Designing a nanobody against an ABM domain-containing protein

The target is an ABM domain-containing protein from Erythrobacteraceae: MLIVLAEANLGEGALDAGRDAFPAMVEASRAEEGCLGYSYAVDILDASKFVIVEKWVDDAALAFHFQTPHMAKFQQALQGLDIEITELAKYQADDGSPLM

The starting nanobody, numbered sequentially along its chain: DVQLVESGGGLVQPGGSLRLSCAASGFKAKPLLVGWFRQAPGKEREFIGAIDRVDGDTFYAVSEWGRFTISRDNSKNTLYLQMNSLRPEDTAVYYCAAVLIGYIENAENANYWGQGTLVTVSS

Modelled complex:
């Protein structure tokens, strides 16, 4: 399983400007066969901080994600948004275990 | 408007060095990756290397053998390509490219392109 963790800075008004693009991208990504999880969130203590969590079955699923029509449409929408990715990393993970 | 403007191309002798610049302006969304491609006469655009804006890490095409170095100056919003030990086969148009999010190694993924600067390596 792959986990992708990212953070981005939202400029003033960027969350509202992306009100159609962000949900559309999340919904389409969650529908991908290889997607195990896909979420956008805003930090509860910092409204300019966008937090992104993704889970994929494998590297092939993540590569397919970048070739989808909804990714291309999202990249086009990003051109008009004041947004800057500040952290982005991919992690190999097992299925996890109970916290305790 | 988004602009990528390359400069520093020209005629250089084999074994010589050249430094290319790419001045970037007009981005609203900051690109994740900025990098260099080249296109020799009659060939497809070839990835040279890129810099990741998040970590500042550089990476290069597998065929690159350490003669080229990518760097940037954030205060000038400028990307550089230092080319050393130049050979006639390095003759090409050199392009700056930017990707908002995704992979840069494939030219089809670049969201923005400069107009290019010509490098000619000849005696």
């Amino acid at each position: 399983m792959l986990i992708v963790l990212a953070e981005a800075n939202l400029g003033e008004g960027a969350l509202d400007a992306g009100r159609d693009a962000f949900p559309a991208m999340v919904e389409a990504s969650r529908a991908e066969e290889g997607c195990l999880g896909y979420s956008y969130a805003v930090d509860i203590l910092d409204a300019s901080k966008f937090v992104i969590v993704e889970k994929w079955v494998d590297d092939a699923a993540l590569a397919f994600h970048f070739q989808t029509p909804h990714m291309a449409k999202f990249q086009q929408a990003l051109q008009g948004l004041d947004i800057e990715i500040t952290e982005l990393a991919k992690y190999q993970a097992d299925d996890g275990s109970p916290l305790m | 408007d988004v602009q990528l403007v390359e400069s520093g191309g020209g005629l250089v002798q084999p074994g010589g060095s050249l430094r290319l610049s790419c001045a970037a302006s007009g981005f609203k969304a900051k690109p994740l990756l900025v990098g260099w491609f080249r296109q020799a006469p009659g060939k497809e655009r070839e990835f040279i290397g890129a810099i990741d804006r998040v970590d500042g890490d550089t990476f290069y095409a597998v065929s690159e053998w350490g003669r080229f170095t990518i760097s940037r100056d954030n205060s000038k919003n400028t990307l550089y390509l230092q080319m050393n030990s130049l050979r006639p086969e390095d003759t090409a148009v050199y392009y700056c490219a930017a990707v908002l999010i995704g992979y840069i190694e494939n030219a089809e993924n670049a969201n923005y392109w400069g107009q290019g600067t010509l490098v000619t390596v000849s005696s």

All structures and binding outcomes here are computed predictions, not measurements.

1. Q: The binder's Arg53, in CDR2, lies against target Glu84, forms a salt bridge with it and hydrogen-bonds to the backbone of Ile85. After R53L, does the binder attach better? A: No, it is predicted to attach about as before, and the starting design remains the current lead. Leu53 makes no lasting target contact. Arginine's bonds seem to add little, perhaps because water competes for the same polar groups.

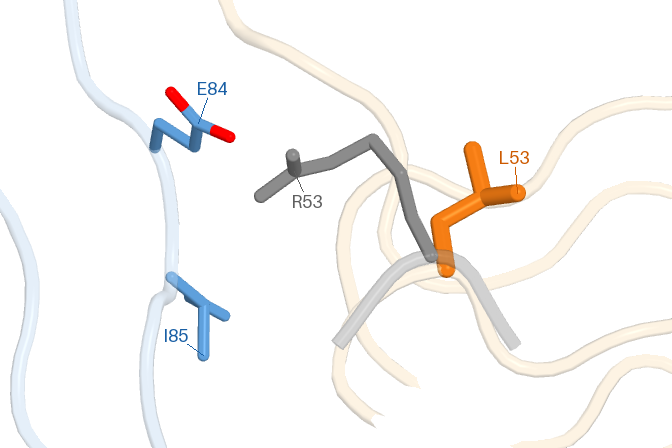
R53L beside target Glu84 and Ile85, with the old side chain in gray, the new one in orange and target residues in blue. Dashes in these pictures mark polar contacts in a single prediction; the text follows the consensus of the predictions, so the two can differ.

2. Q: The binder's Lys28, in CDR1, rests on target Gly80, Leu81 and Asp82. In CDR3, Leu100 touches target Leu78 and Gln79, and Tyr112 also meets Gln79. Do K28L, L100T and Y112P together reduce affinity? A: Yes, predicted affinity falls sharply. The variant has no reliable placement on the target. Changing three supports around one short target segment may be too disruptive, but no single substitution can be blamed.

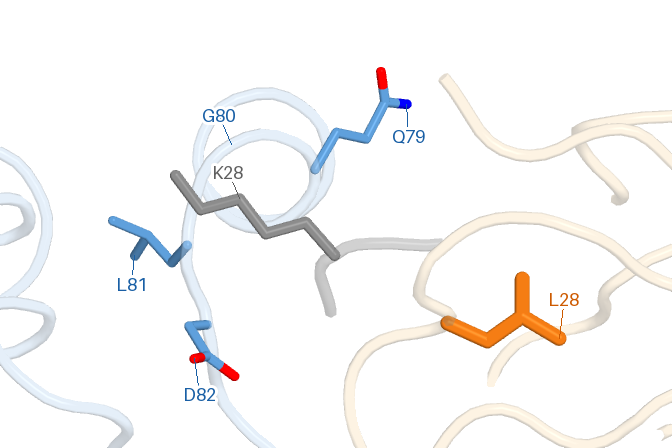
K28L overlaid on the current lead's pose, near target Gln79, Gly80, Leu81 and Asp82.

3. Q: The binder's Ala29, in CDR1, shares a backbone hydrogen bond with target Leu81, beside the stretch from Leu78 to Asp82 that binder Lys28 and Leu100 cover. Up, down or flat: where does binding go with K28S, A29F and L100S? A: Far down, in the prediction. No dependable pose emerges. The serines probably remove packing surface, while phenylalanine may crowd the closely paired backbones.

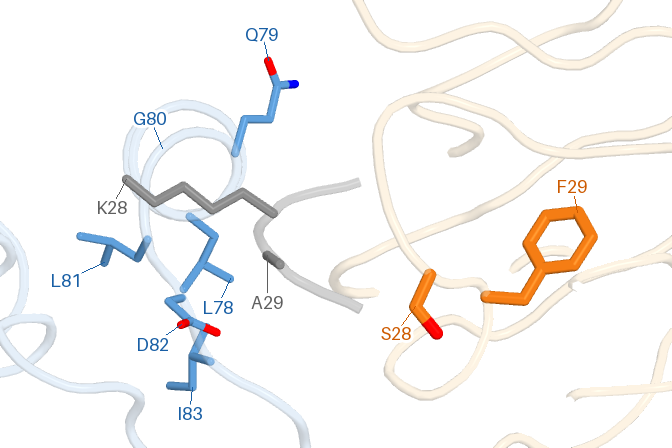
K28S and A29F overlaid on the current lead's pose, along target Leu78 through Ile83.

4. Q: The binder's Lys30, in CDR1, pairs its backbone with target Ile83 and leans on Glu84, the salt-bridge partner of binder Arg53. Binder Lys28 covers target Gly80 to Asp82. Could K28M, K30M and R53H cost the binder some grip? A: Yes, the modelled grip loosens greatly. The new contacts are uncertain. Losing up to three positive charges near the target's acidic Asp82 and Glu84 may matter, although trial 1 suggests that Arg53 alone is expendable.

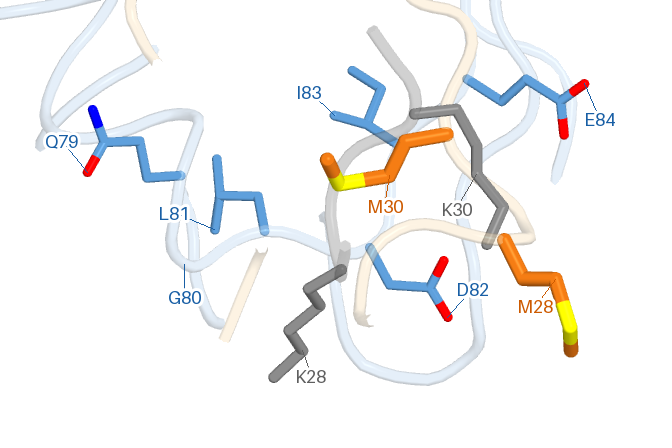
K28M and K30M overlaid on the current lead's pose, along target Gln79 through Glu84.

5. Q: The binder's Ala29 holds target Leu81 through its backbone. What does A29V alone do to binding? A: It severely impairs predicted binding, leaving no trustworthy pose. Valine has the same backbone bonding groups, but it branches right beside the main chain. That bulk may keep the two backbones apart, which would also fit the loss in the variant containing Phe29.

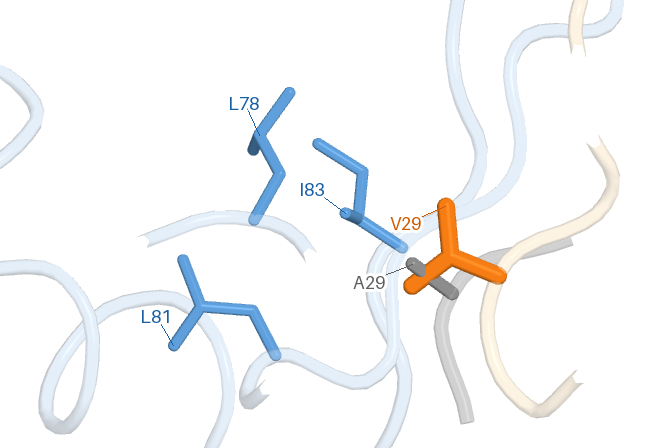
A29V with target Leu78, Leu81 and Ile83.

6. Q: The binder's Gly102, in CDR3, only grazes target Phe66 and Gln75. Does the binder attach better after G102M? A: No, it is predicted to attach less well. A hydrophobic side chain might seem to suit Phe66, but the variant cannot be placed with confidence, so there are no contacts to explain the loss.

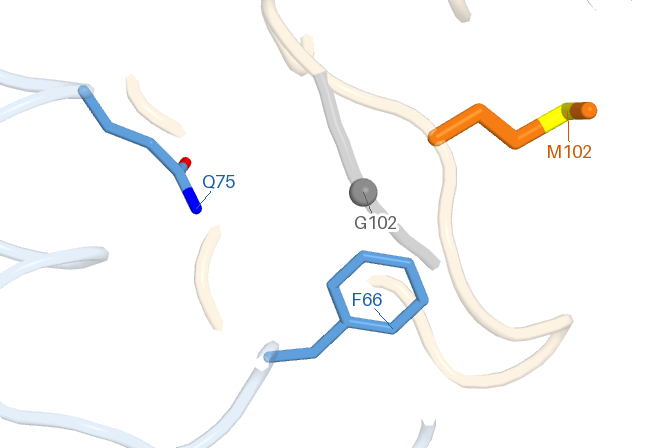
G102M with target Phe66 and Gln75.

7. Q: The binder's Arg53 bonds to target Glu84 and the Ile85 backbone. Does R53Y reduce affinity? A: No, predicted affinity stays about as it is, and the current lead is kept. Tyr53, like Leu53, finds no steady partner. Similar results with charged, aliphatic and aromatic side chains suggest that this position carries little of the interface.

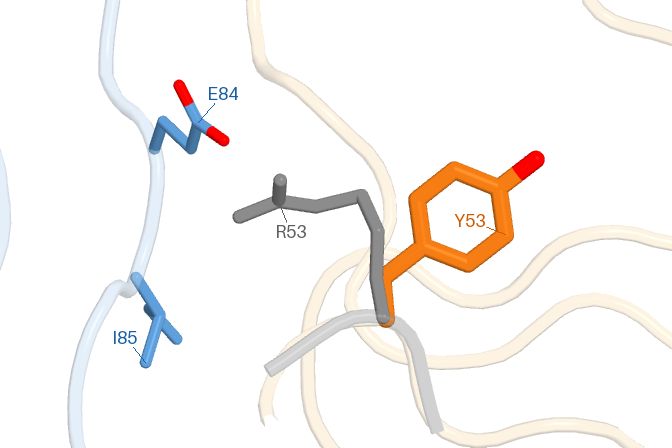
R53Y with target Glu84 and Ile85.

8. Q: The binder's Lys28 lies across target Gly80, Leu81 and Asp82, where a helix gives way to a loop. Up, down or flat: how does K28Y affect binding? A: Down, by a large predicted margin. The binder's position becomes uncertain. A broad, neutral ring may be a poor replacement for a flexible, positive side chain beside Asp82.

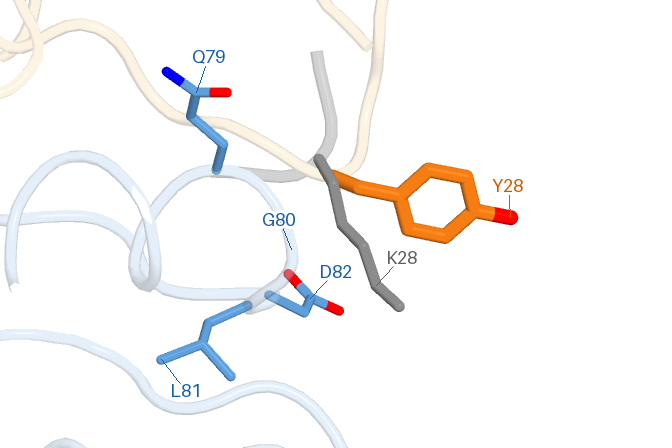
K28Y overlaid on the current lead's pose, near target Gln79 through Asp82.

9. Q: Could K28N, which puts a shorter polar side chain where binder Lys28 meets target Gly80 to Asp82, cost some grip? A: Yes, the predicted grip loosens greatly, again without a reliable pose. Polarity alone is apparently insufficient. Taken with K28Y, this suggests that the position needs flexible reach, positive charge or both.

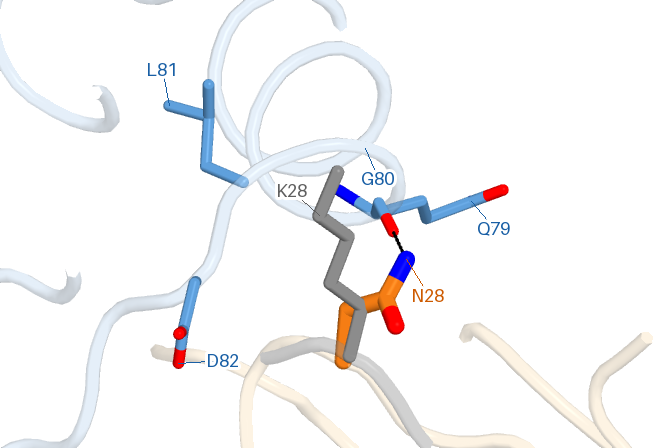
K28N with target Gln79, Gly80, Leu81 and Asp82.

10. Q: In the binder, Lys28 covers target Gly80 to Asp82, Gly102 brushes target Phe66 and Gln75, and Tyr112 rests on target Gln79. What do K28R, G102H and Y112T do to binding? A: They strongly impair predicted binding, and no clear pose remains. Arginine preserves charge and reach, so suspicion falls more on the CDR3 substitutions, though this trial cannot separate the three.

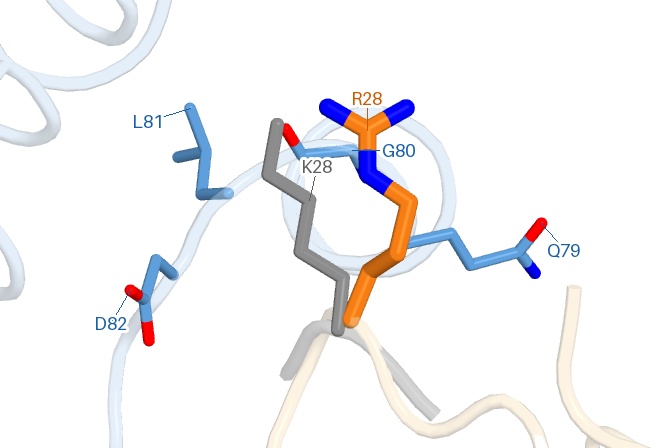
K28R overlaid on the current lead's pose, near target Gln79 through Asp82.

11. Q: In the binder's CDR3, Ile101 touches target Gln75, Leu78 and Ile85, with a backbone hydrogen bond to Gln75, and Tyr103 rests on target Phe66. Binder Lys28 still meets target Gly80 to Asp82. Does the binder attach better after K28R, I101L and Y103D? A: No, predicted attachment is about as before, so none is carried forward. Arg28 keeps lysine's contacts, suggesting that a long, positive side chain suits the site. Leu101 retains the hydrogen bond and sits against target Phe66, Met71, Phe74 and Leu78, while Asp103 has no lasting contact. A gain at one position could be masking a loss at another.

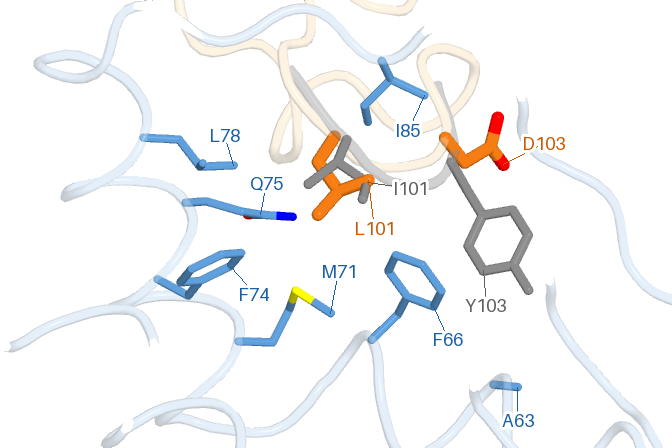
I101L and Y103D with target residues including Phe66, Met71, Phe74, Gln75 and Leu78.

12. Q: The binder's Asp55, in CDR2, has no steady contact with the target. Does D55N reduce affinity? A: No, it raises predicted affinity, and this variant becomes the current lead. Asn55 just brushes target Leu88, and binder Val54 loses its contact with target Thr86, so the contacts hardly explain the gain. Removing a negative charge may ease repulsion from the target strand bearing Glu84 and Glu87.

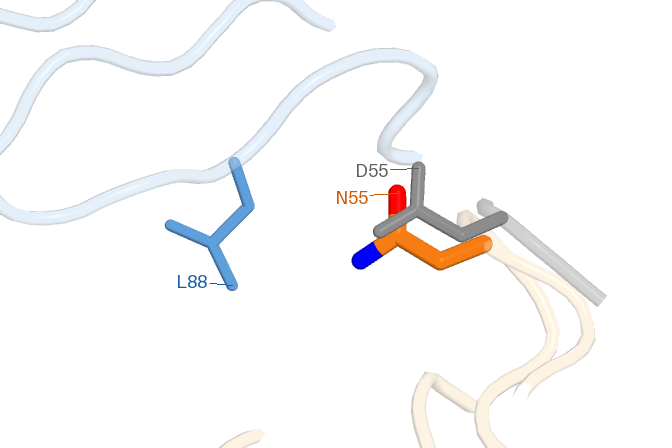
D55N with target Leu88.

13. Q: In the current lead, binder Gly102 lightly touches target Phe66. Up, down or flat: how does G102Y affect binding? A: Down, in the prediction. Yet Tyr102 lies against target Phe66 and Met71, and binder Asn111 gains a hydrogen bond to the target's Gln75 backbone. These added contacts do not explain the decline. Accommodating the ring may carry a cost in loop shape.

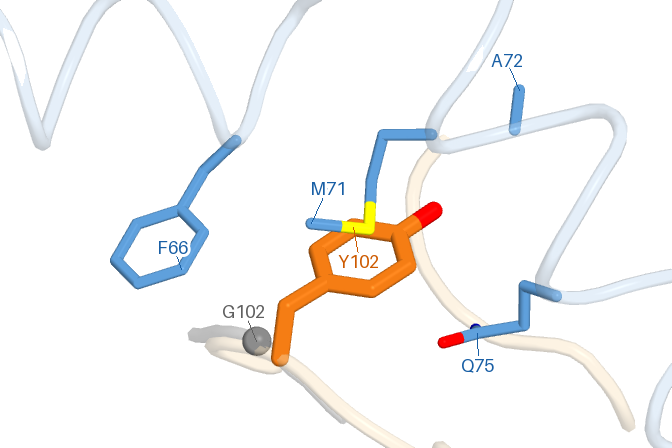
G102Y with target Phe66, Met71, Ala72 and Gln75.

14. Q: The binder's Arg53 forms a salt bridge with target Glu84, its Gly102 grazes target Phe66, and its Tyr103 now touches target Ala63 and Phe66. Could R53L, G102L and Y103P cost some grip? A: No, the predicted grip tightens, and all three join D55N in the current lead. Leu53 has no steady contact. Leu102 nestles against target Phe66, Met71 and Gln75 and bonds to Gln75 through its backbone, while Pro103 keeps contact with Phe66. Binder Asn109 and Asn111 also gain hydrogen bonds to Gln75. R53L changed little in the starting design, so the CDR3 pair is the likelier source, perhaps with proline shaping the loop so that leucine fits. Neither can be credited alone.

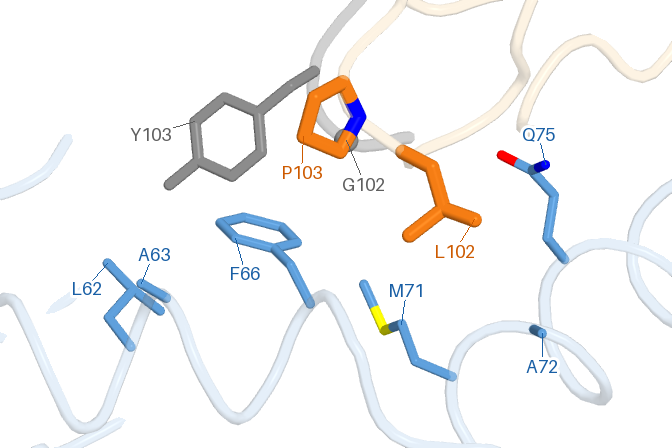
G102L and Y103P with target residues including Ala63, Phe66, Met71 and Gln75.

15. Q: The binder's Asp52, in CDR2, has no lasting target contact. Its Leu102 meets target Phe66, Met71 and Gln75, and its Pro103 meets Phe66. What do D52G, L102Y and P103D do to binding? A: They greatly impair predicted binding. Tyr102 keeps leucine's partners and backbone hydrogen bond, and binder Leu32 gains contact with target Ile85, but neither Gly52 nor Asp103 engages the target steadily. Losing proline's packing may contribute, as may looser loops.

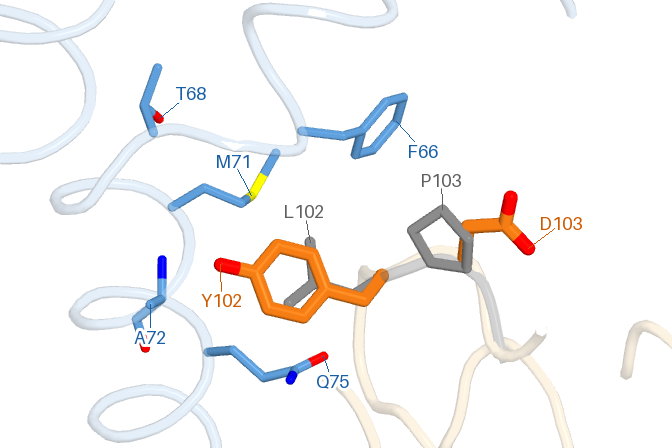
L102Y and P103D with target Phe66, Thr68, Met71, Ala72 and Gln75.

16. Q: The binder's Ala107, in CDR3, makes no steady contact, while its Leu102 and Pro103 cover the patch around target Phe66. Does the binder attach better after L102Y, P103D and A107M? A: No, it is predicted to attach far less well. Tyr102 only skims target Phe66 and Leu88, Asp103 touches Phe66, and Met107 finds no partner. Binder Asn109 and Asn111 each lose a hydrogen bond to target Gln75. Binder Leu32 trades target Leu88 for Ile85, and binder Ile101 picks up Phe66. The interface appears to shift, and the two substitutions shared with trial 15 are the likeliest cause of the loss.

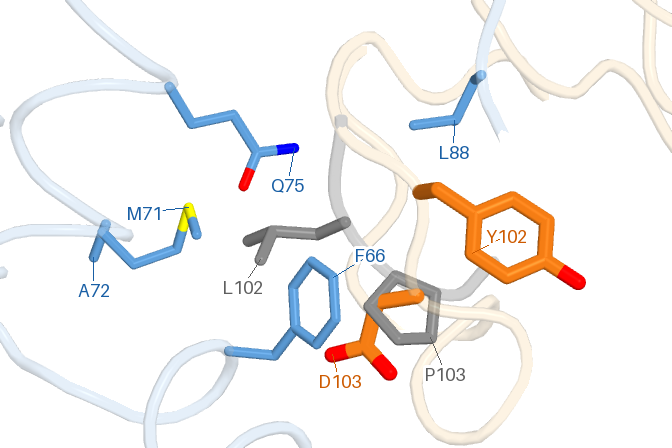
L102Y and P103D with target Phe66, Met71, Ala72, Gln75 and Leu88.

17. Q: The binder's Pro103 rests on target Phe66. Does P103D alone reduce affinity? A: Yes, it reduces predicted affinity. Asp103 loses the contact, plausibly because a charged, more flexible residue suits this hydrophobic spot poorly. The decline is smaller than in trials 15 and 16, suggesting that their other substitutions add to the damage.

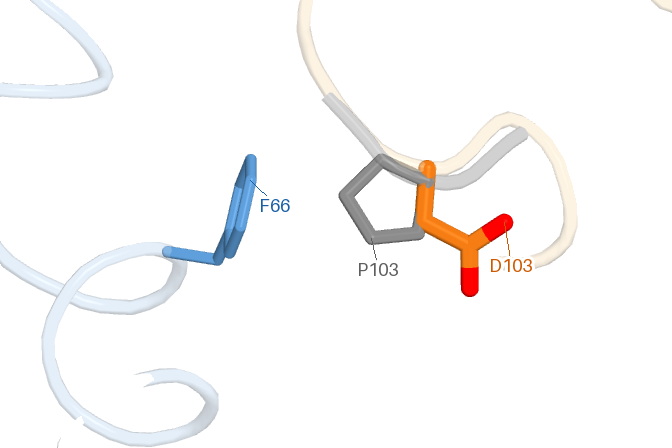
P103D with target Phe66.

18. Q: P103L keeps a nonpolar side chain where binder Pro103 meets target Phe66. Does binding go up, down or stay flat? A: Far down, according to the prediction. Leu103 still touches Phe66, but binder Asn111 loses its hydrogen bond to the target's Gln75 backbone. Since both aspartate and leucine fall short, proline's value probably lies in restraining the loop as well as in touching the ring.

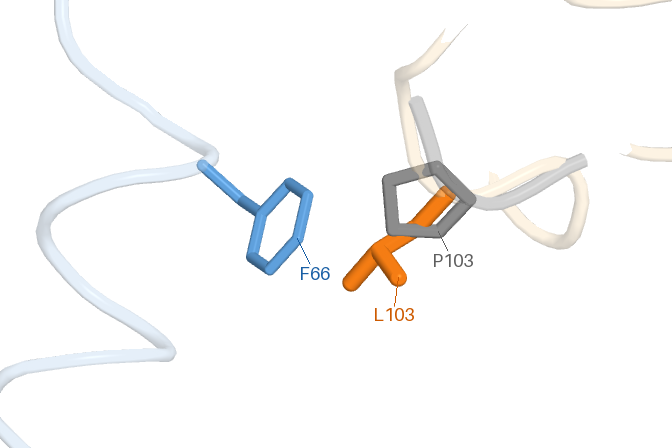
P103L with target Phe66.

The best design comes from trial 14, carries R53L, D55N, G102L and Y103P, and is predicted to bind far better than the starting nanobody, with a confidently modelled interface: DVQLVESGGGLVQPGGSLRLSCAASGFKAKPLLVGWFRQAPGKEREFIGAIDLVNGDTFYAVSEWGRFTISRDNSKNTLYLQMNSLRPEDTAVYYCAAVLILPIENAENANYWGQGTLVTVSS

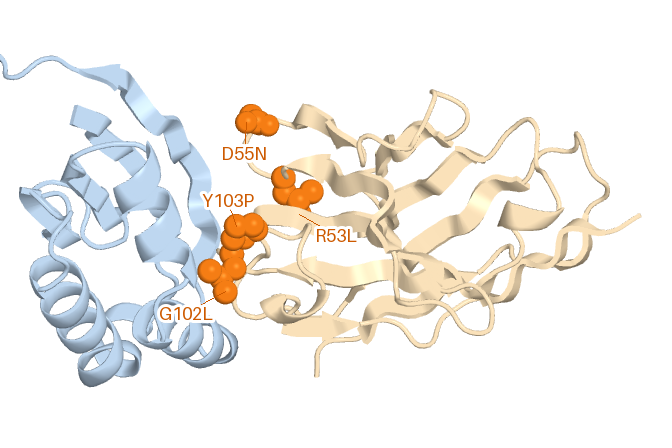
The final complex, with the target in pale blue, the binder in pale orange and side chains that differ from the start as orange spheres.

The predictions favor a binder whose CDR1 pairs its backbone, at positions 29 and 30, with target Leu81 and Ile83. Position 29 does best with a small alanine, and position 28 with a long, positive side chain: lysine, or possibly arginine. Binder Leu32 and Val54 add nonpolar contacts along the target strand from Ile85 to Leu88. Nearby, neutral asparagine is favored over aspartate at binder position 55, while the salt bridge from position 53 appears optional.

In CDR3, the favored design sets the binder's hydrophobic Leu100, Ile101, Leu102 and Pro103 against the target's helical patch of Phe66, Met71, Phe74 and Leu78. The loop's backbone and Asn111 surround target Gln75 with hydrogen bonds, and binder Tyr112 rests on target Gln79. The predictions argue against added bulk at binder position 29, tyrosine or asparagine at 28, tyrosine or a lone methionine substitution at 102, and exchanging Pro103 for aspartate or leucine once Leu102 is in place.